Target, a putative quinol monooxygenase from Pseudomonadota: MSETALTALGVVRAKPGQERELGRRMAALLDPTRAEPGCIAYDLFQSTEDPAVWVLLERWRSAADLDAHVVTDHFAGFLARSDEVLDRPPDNFRLRRWPPDDLRVVS

Starting nanobody: QVQLQESGGGLVQAGGSLRLSCAASGSVSRSDRMGWYRQAPGKQREFVAISFGLFTWEAGSVKGRFTISRDNAKNTVYLQMNSLEPEDTAVYYCNVKKGSDEYWGQGTQVTVSA

Predicted structure:
Amino acid sequence: MSETALTALGVVRAKPGQERELGRRMAALLDPTRAEPGCIAYDLFQSTEDPAVWVLLERWRSAADLDAHVVTDHFAGFLARSDEVLDRPPDNFRLRRWPPDDLRVVS
Amino acid sequence: QVQLQESGGGLVQAGGSLRLSCAASGSVSRSDRMGWYRQAPGKQREFVAISFGLFTWEAGSVKGRFTISRDNAKNTVYLQMNSLEPEDTAVYYCNVKKGSDEYWGQGTQVTVSA
């Protein structure tokens, strides 16, 4: 059984006037998400330049574990009323560490 | 009560495209989760994609090739499948989740030949 850890980045924008409420709702996801067996790290940030912009930096045991996350009840609970606070669809990125180990320069 | 009807399946050669549709009858709102799962012979049913409010997500195995979209006026969810591979051969099922209630379509067969 082979598991490849995955880094994910979510960028979310609040509607005008909903910046703090979006943050509150996203913060409520932290504990349930960190309790998922596949979650290595799940950290929430707010932009210091634009308070509407919120960022999740995530590490998952595998891509399958990230897929399982998005269908959990706690994530569904957040999504069910997210149109009240989201200005636009979230941007989501699956990331790999760069450079790969075989390209790393040793000096 | 929600009833789901999938369409758009069929036989396609590798590298080809198909667009699946799932029309929902009954009370389905934008805030209900609609999505696609698939089951290949001898395998467990696996997640493919969801649309849930403003959020969409395609499974890592299909990201970049498959795109979910939704027409709330028609109460219909779509799965655009591009660059199809033989490994995508499966029965594709539409799924709706309303709170704790879950509804499934009968499925549509997608077959990708080499």
């Amino acid at each position: 059984m082979s598991e490849t850890a995955l880094t994910a980045l979510g960028v979310v924008r609040a509607k005008p006037g909903q910046e703090r409420e979006l943050g509150r709702r996203m913060a409520a996801l932290l504990d349930p998400t960190r309790a998922e067996p596949g979650c290595i790290a799940y950290d929430l940030f707010q932009s210091t330049e634009d308070p509407a912009v919120w960022v999740l930096l995530e590490r998952w045991r595998s891509a399958a574990d990230l897929d399982a996350h998005v269908v959990t009840d706690h994530f569904a609970g957040f999504l069910a009323r997210s149109d009240e606070v989201l200005d636009r669809p979230p941007d989501n990125f699956r990331l790999r560490r760069w450079p790969p180990d075989d390209l790393r320069v040793v000096s | 009560q929600v009833q789901l009807q999938e369409s758009g399946g069929g036989l396609v050669q590798a590298g080809g495209s198909l667009r699946l549709s799932c029309a929902a009858s009954g009370s389905v709102s934008r805030s209900d989760r609609m999505g696609w799962y698939r089951q290949a012979p001898g395998k467990q049913r696996e997640f493919v994609a969801i649309s849930f409010g403003l959020f969409t997500w395609e499974a890592g195995s299909v990201k970049g090739r498959f795109t979910i979209s939704r027409d709330n006026a028609k109460n219909t969810v779509y799965l655009q499948m591009n660059s199809l591979e033989p490994e995508d051969t499966a029965v594709y099922y539409c799924n709706v989740k309303k709170g704790s209630d879950e509804y499934w379509g009968q499925g549509t067969q997608v077959t990708v030949s080499a």

Residues are numbered sequentially along each chain, not by an antibody scheme. The site combines a helical surface of the target, running from L66 to D83, with the loop that follows it and the strand bearing N92 and R94. The nanobody meets it mainly through CDR2, helped by neighboring framework residues such as F47 and G60. All structures here, and all verdicts on whether a mutation strengthens, weakens or preserves binding, come from computation and not from experiment.

The starting nanobody is the parent sequence until a variant improves on it. The first round tests E58G in CDR2, where E58 hydrogen-bonds through its backbone to target R94. The mutation is computed to be unfavorable. G58 keeps that bond, so the contacts do not explain the loss; the missing negative charge or glycine's flexibility may be responsible.

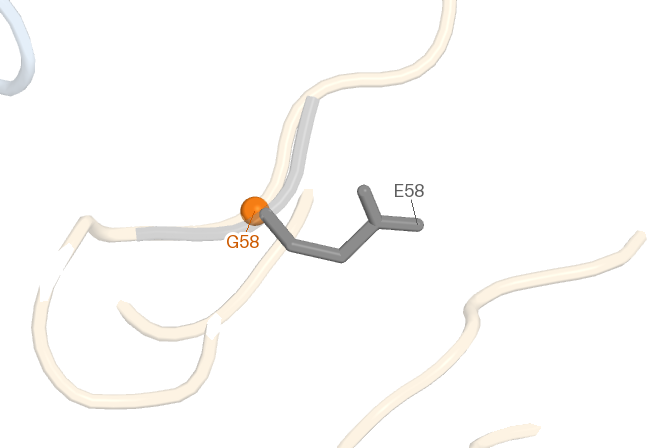
The E58G site, with no target residue near enough to draw; close-ups show old side chains in gray, new ones in orange and target residues in blue. The close-ups each come from a single predicted structure, whose polar contacts are dashed; only those that persist from model to model count as bonds in the text.

A59N changes the next CDR2 residue, an alanine that only grazes target D67 and R94. The variant is a poorer predicted binder. N59 does rest against D67, but it forms no hydrogen bond with the target, which may leave its polar amide poorly compensated for lost water.

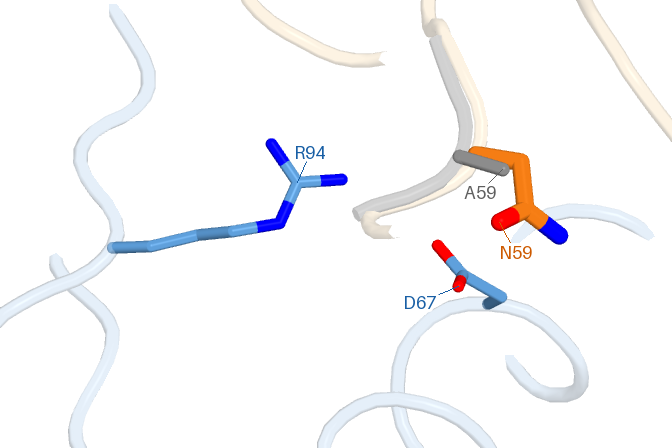
A59N beside target D67 and R94.

T56P replaces a CDR2 threonine in marginal contact with target N92, and is computed to be unfavorable. P56 has no lasting contact. Binder L54 gains target D83 but leaves R88, while framework residues F47 and K63 lose target V70 and R94, respectively. Proline's constrained backbone probably shifts how the loop sits.

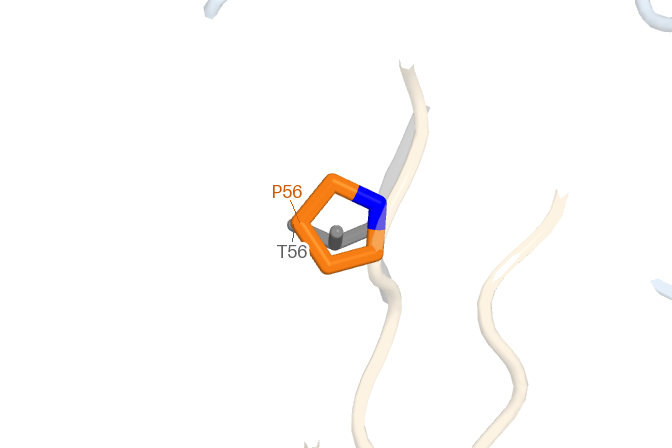
The T56P site, with no target residue within drawing range.

F55W enlarges a CDR2 ring that lies on target V70, F75 and L79. Predicted binding is essentially unchanged, and the parent sequence stays. W55 keeps all three partners, reaches target P90 and N92, and hydrogen-bonds to N92. Binder L54 and K63 lose target R88 and R94, however, which may cancel the gain.

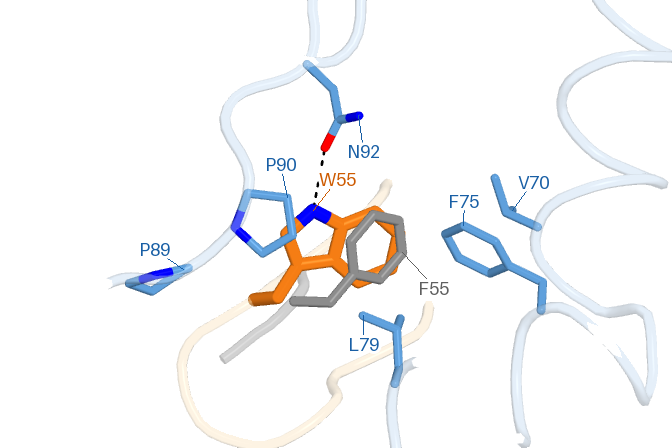
F55W among target V70, F75, L79, P89, P90 and N92.

F55D puts a carboxylate in place of the same ring. This is a far poorer predicted binder, for which no reliable bound arrangement emerges. Target V70, F75 and L79 form a hydrophobic patch, and a short, charged side chain would be expected to cover it badly while paying heavily to shed water.

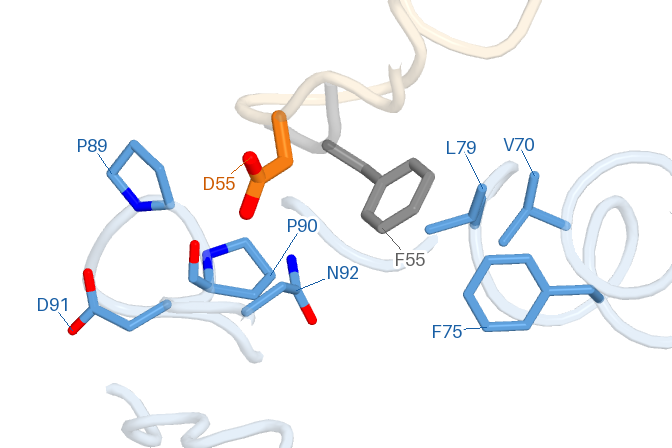
F55D laid onto the parent's pose, near target V70, F75, L79 and P89 to N92.

With A59Y, a large aromatic group replaces the alanine at the fringe of target D67 and R94. The mutation is computed to be strongly unfavorable, and the complex cannot be modelled with confidence. Tyrosine may simply be too large for the space beside the target helix.

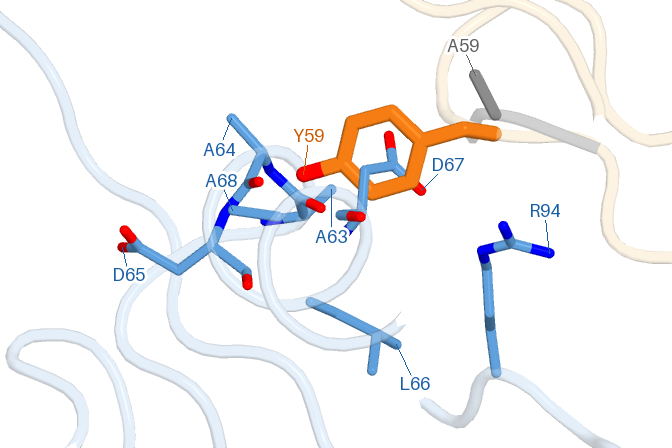
A59Y laid onto the parent's pose, near target A63 to A68 and R94.

L54A+K97S shortens two side chains: L54 in CDR2 lies against target L86 and R88, while K97 in CDR3 brushes target D73. The pair gives a poorer predicted binder. A54 touches target P89 instead, and S97 has no persistent partner. Binder R33 picks up target A76 and a salt bridge to D73, but binder F47, I50 and F52 each lose a hydrophobic contact. Reduced packing is a plausible cause, though the two mutations cannot be separated.

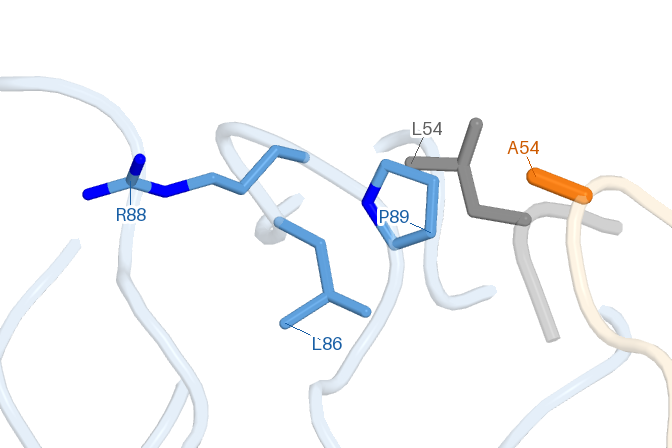
L54A with target L86, R88 and P89.

In F52K+E102S, the CDR2 phenylalanine being replaced covers target A76, L79 and A80, whereas the CDR3 glutamate makes no regular contact. The combination is computed to be favorable and becomes the parent sequence. K52 keeps L79 and A80, presumably through its aliphatic stem, and S102 remains away from the target. The contacts offer no clear explanation. Both mutations make the nanobody more positive, which might suit a site with several aspartates, but neither can be credited alone.

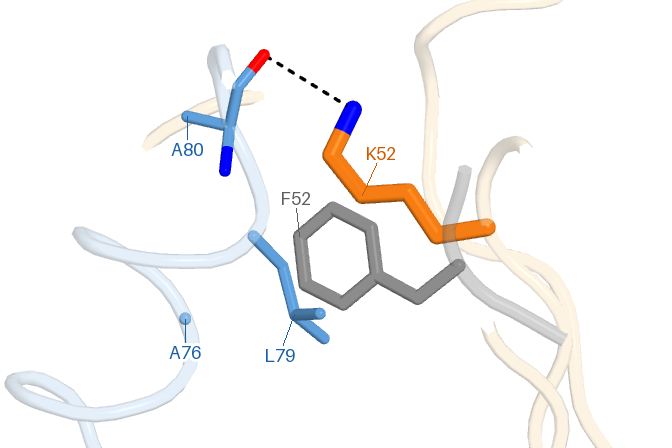
F52K against target A76, L79 and A80.

W57L alters a CDR2 tryptophan that spans target L66, V70, N92 and R94 and hydrogen-bonds to D67. The result is a much poorer predicted binder, with no dependable pose. Leucine is hydrophobic too, but it lacks the broad face and ring NH that probably let tryptophan bridge helix and strand.

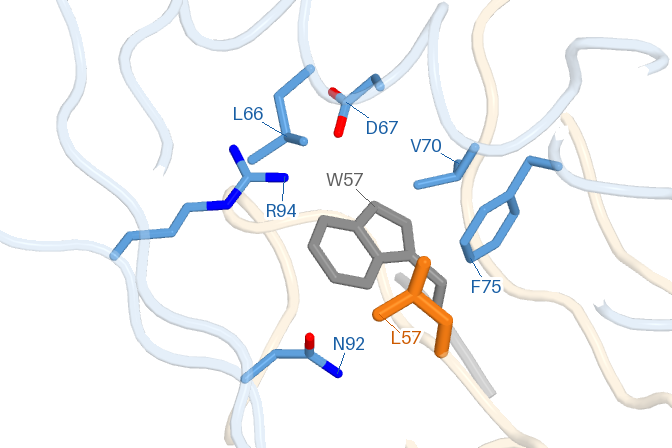
W57L amid target L66, D67, V70, F75, N92 and R94.

F55L+A59P changes both the ring on target V70, F75 and L79 and the alanine near D67 and R94. Together they are computed to be highly unfavorable, and the binding geometry is left uncertain. Leucine may underfill the patch, proline may distort the loop, or both.

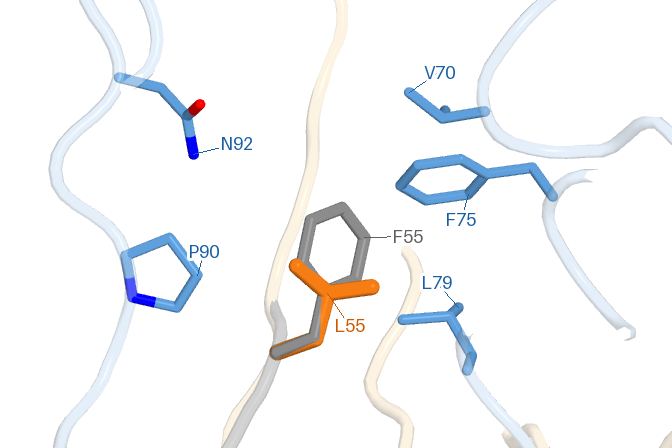
F55L laid onto the parent's pose, near target V70, F75, L79, P90 and N92.

A59I places a branched hydrocarbon where alanine scarcely reaches target D67 and R94. The variant is a far better predicted binder and takes over as the parent sequence. I59 packs against D67, and binder K52 gains a hydrogen bond to the backbone of target L79. Asparagine also reached D67, so contact alone is not the explanation. Isoleucine probably fills the gap without burying a polar group or needing as much room as tyrosine.

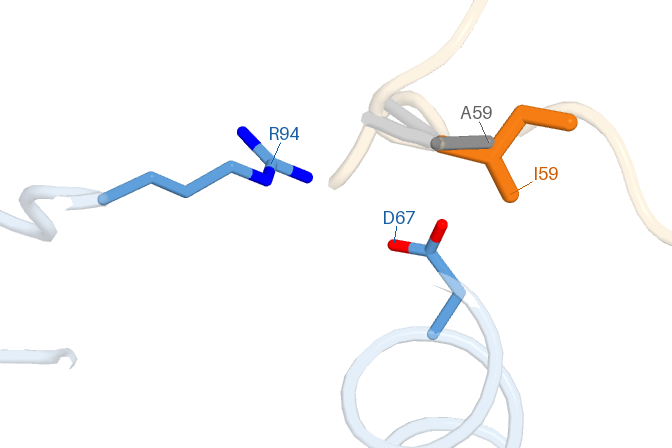
A59I beside target D67 and R94.

G53A adds a methyl group to a CDR2 glycine with no consistent target contact. It is computed to be unfavorable. A53 just reaches target S82 and D83, while binder K52 loses hydrogen bonds to the backbone of target L79 and A80, and binder L54 loses P89. Glycine may permit a turn or close approach that positions both neighbors.

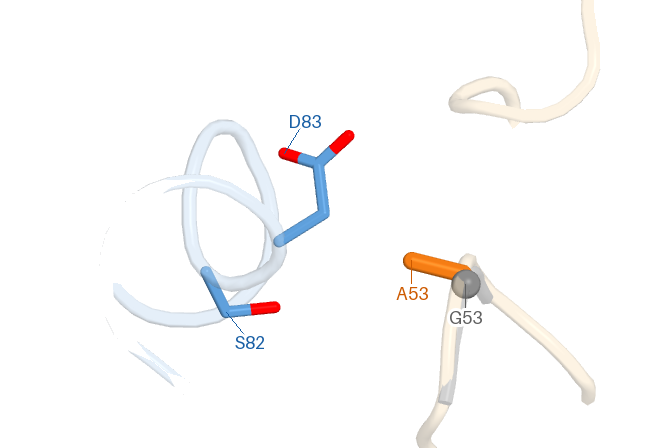
G53A near target S82 and D83.

K52I exchanges a lysine that lies on target L79 and A80 and hydrogen-bonds to their backbone. The new sequence is a better predicted binder and is carried forward as the parent sequence. I52 retains the packing without the hydrogen bonds, and R30 in the binder's CDR1 gains a salt bridge to target D83. A compact nonpolar group seems to suit this spot better than a flexible charged one, and the new ion pair may contribute.

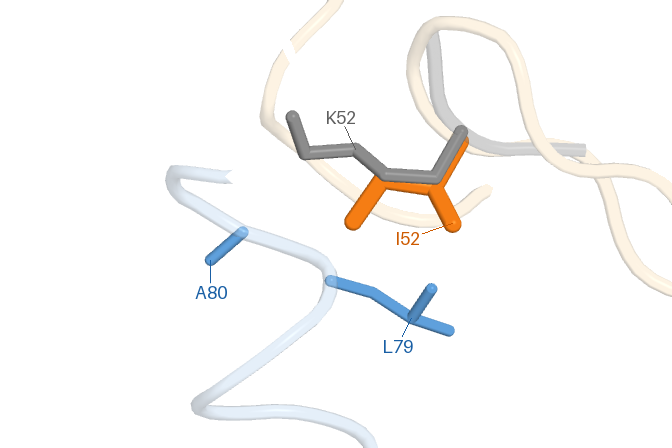
K52I against target L79 and A80.

I52F+I59N replaces the isoleucine on target L79 and A80 along with the one on D67. Computation finds this strongly unfavorable. F52 keeps both partners and adds target A76, and N59 still meets D67, so lost contacts are not the cause. The result fits the earlier showing of asparagine at 59, although the share due to F52 is unknown.

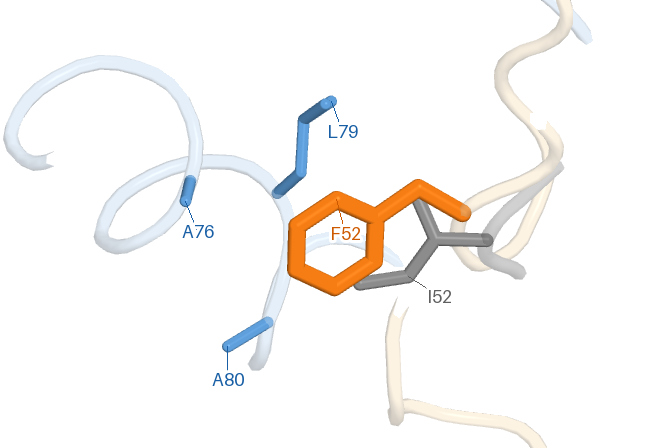
I52F against target A76, L79 and A80.

R30K+S31F lies in CDR1, where R30 forms the salt bridge to target D83 and S31 lightly touches A80. The double mutant is a much poorer predicted binder. Neither new residue holds a target contact. Binder R33 engages target V71, D73 and A76, while binder F47 and I50 lose V70 and binder L54 loses L86. The nanobody appears to shift, whether through losing arginine's reach or through gaining a bulky ring.

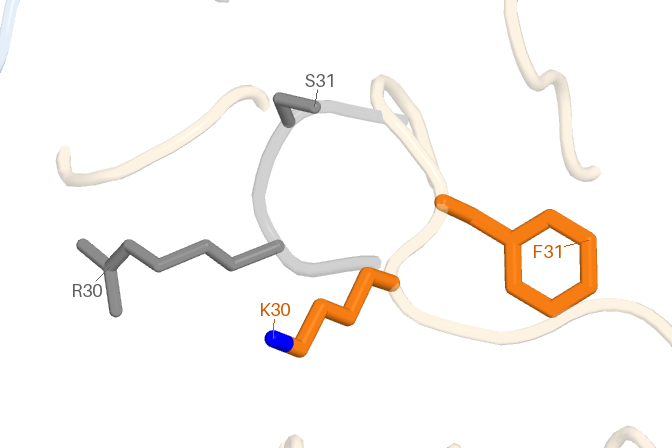
R30K+S31F with the old binder laid onto the new pose and no target residue close enough to draw.

I59A restores the original alanine in place of the isoleucine resting on target D67. The reversal is computed to be unfavorable. A59 again only skims D67 and R94. Binder S31 and R33 gain contacts with target A80 and V71, but binder F47 loses V70 and binder L54 loses P89. This suggests that I59 helps seat the wider interface, with either lysine or isoleucine at 52.

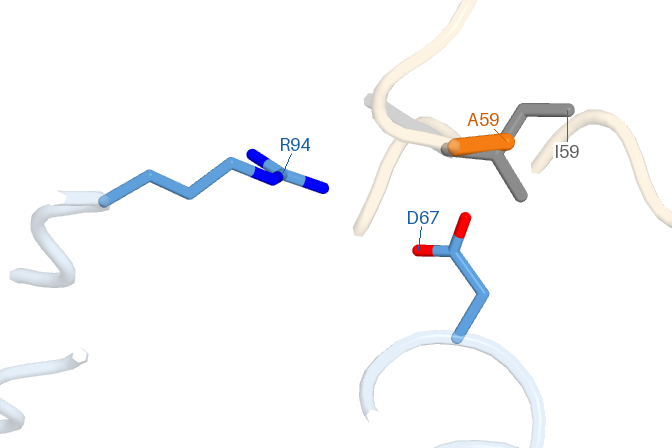
I59A beside target D67 and R94.

W57F+E58Q changes the tryptophan that joins target L66, D67 and V70 to N92 and R94, together with the glutamate whose backbone bonds to R94. A far poorer predicted binder results. F57 contacts only D67 and V70, Q58 hardly reaches R94, and both hydrogen bonds disappear. Binder K63 also comes near the like-charged R94. The hold on the strand seems largely lost, though neither mutation is isolated.

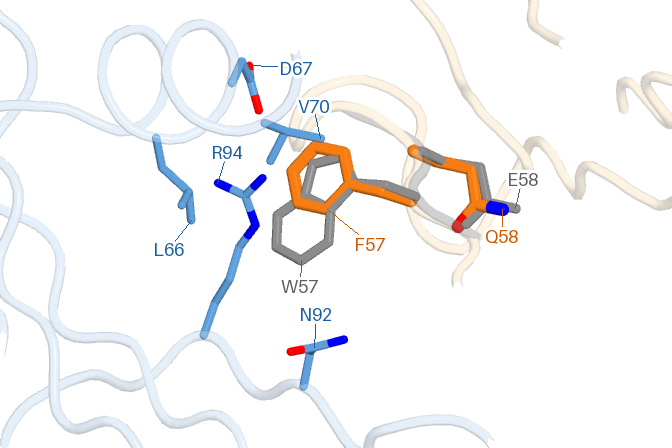
W57F+E58Q with target L66, D67, V70, N92 and R94.

E58Y changes only the glutamate, with its backbone hydrogen bond to target R94. It is computed to be very unfavorable. Y58 loses that bond and makes only slight contact with target D67. Binder G60 loses its backbone bond to D67, binder F47 leaves V70, and binder K63 approaches R94. Glutamate may help offset the positive charges of K63 and R94, which would also fit the glycine and glutamine results, and tyrosine's bulk may displace the backbone as well.

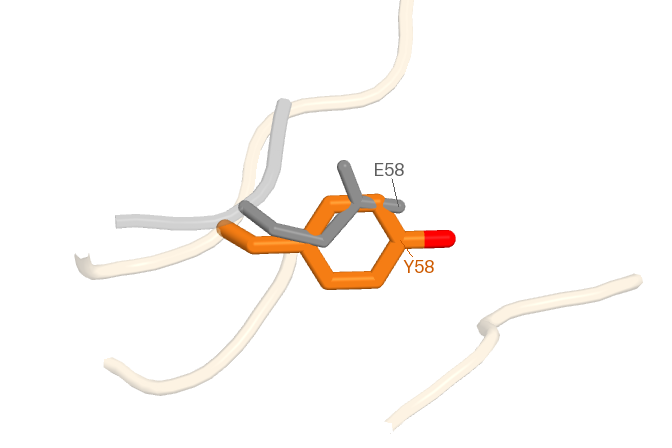
The E58Y site, with no target residue near enough to be shown.

W57E substitutes an acid for the tryptophan that covers target L66, V70, N92 and R94 and bonds to D67. This variant is a much poorer predicted binder. E57 touches V70 and forms a salt bridge with R94, but the other contacts at this position vanish, as does the backbone bond from binder E58 to R94. Binder F47 loses target D67, and binder K63 nears R94. One ion pair apparently cannot replace the indole's packing and hydrogen bond.

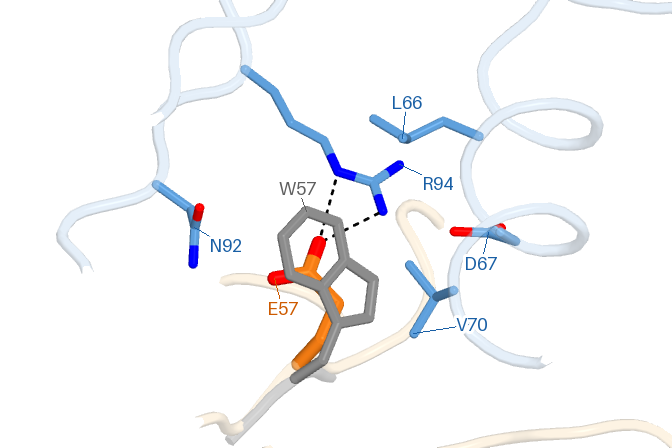
W57E amid target L66, D67, V70, N92 and R94.

The best design carries F52I+A59I+E102S. It is a far better predicted binder than the starting nanobody, and its interface is modelled with confidence.

Final sequence: QVQLQESGGGLVQAGGSLRLSCAASGSVSRSDRMGWYRQAPGKQREFVAISIGLFTWEIGSVKGRFTISRDNAKNTVYLQMNSLEPEDTAVYYCNVKKGSDSYWGQGTQVTVSA

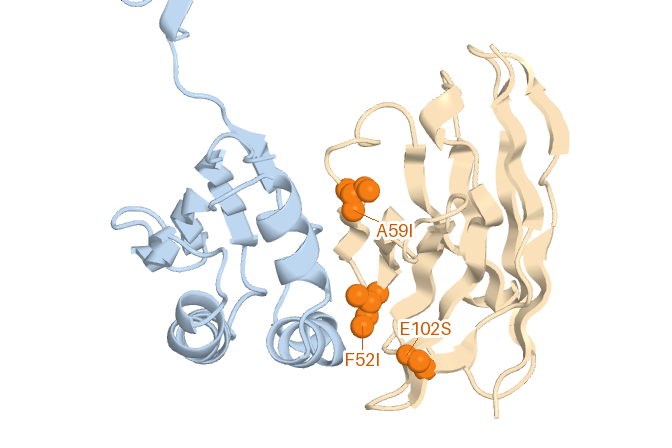
The final complex, with the target in pale blue, the binder in pale orange and side chains that differ from the start as orange spheres.

For this target, the predictions favor an interface carried by CDR2. Binder position 57 calls for tryptophan, which links the helix at target L66, D67 and V70 to the strand at N92 and R94. Position 55 calls for an aromatic ring, phenylalanine or tryptophan, over target V70, F75 and L79. Isoleucine is preferred at 59, against target D67, and at 52, against L79 and A80. The best model also retains G53, T56 and E58 in the loop, L54 against target L86, R88 and P89, F47 and I50 on target V70 and V71, G60 bonded to D67, and R30 paired with D83. S102 accompanies these without a demonstrated role of its own.

The predictions disfavor acids at binder positions 55 and 57, smaller substitutes for W57, asparagine or tyrosine at 59, proline at 56, and replacement of G53 or E58. A new contact or salt bridge is not expected to help when it comes at the cost of the central packing.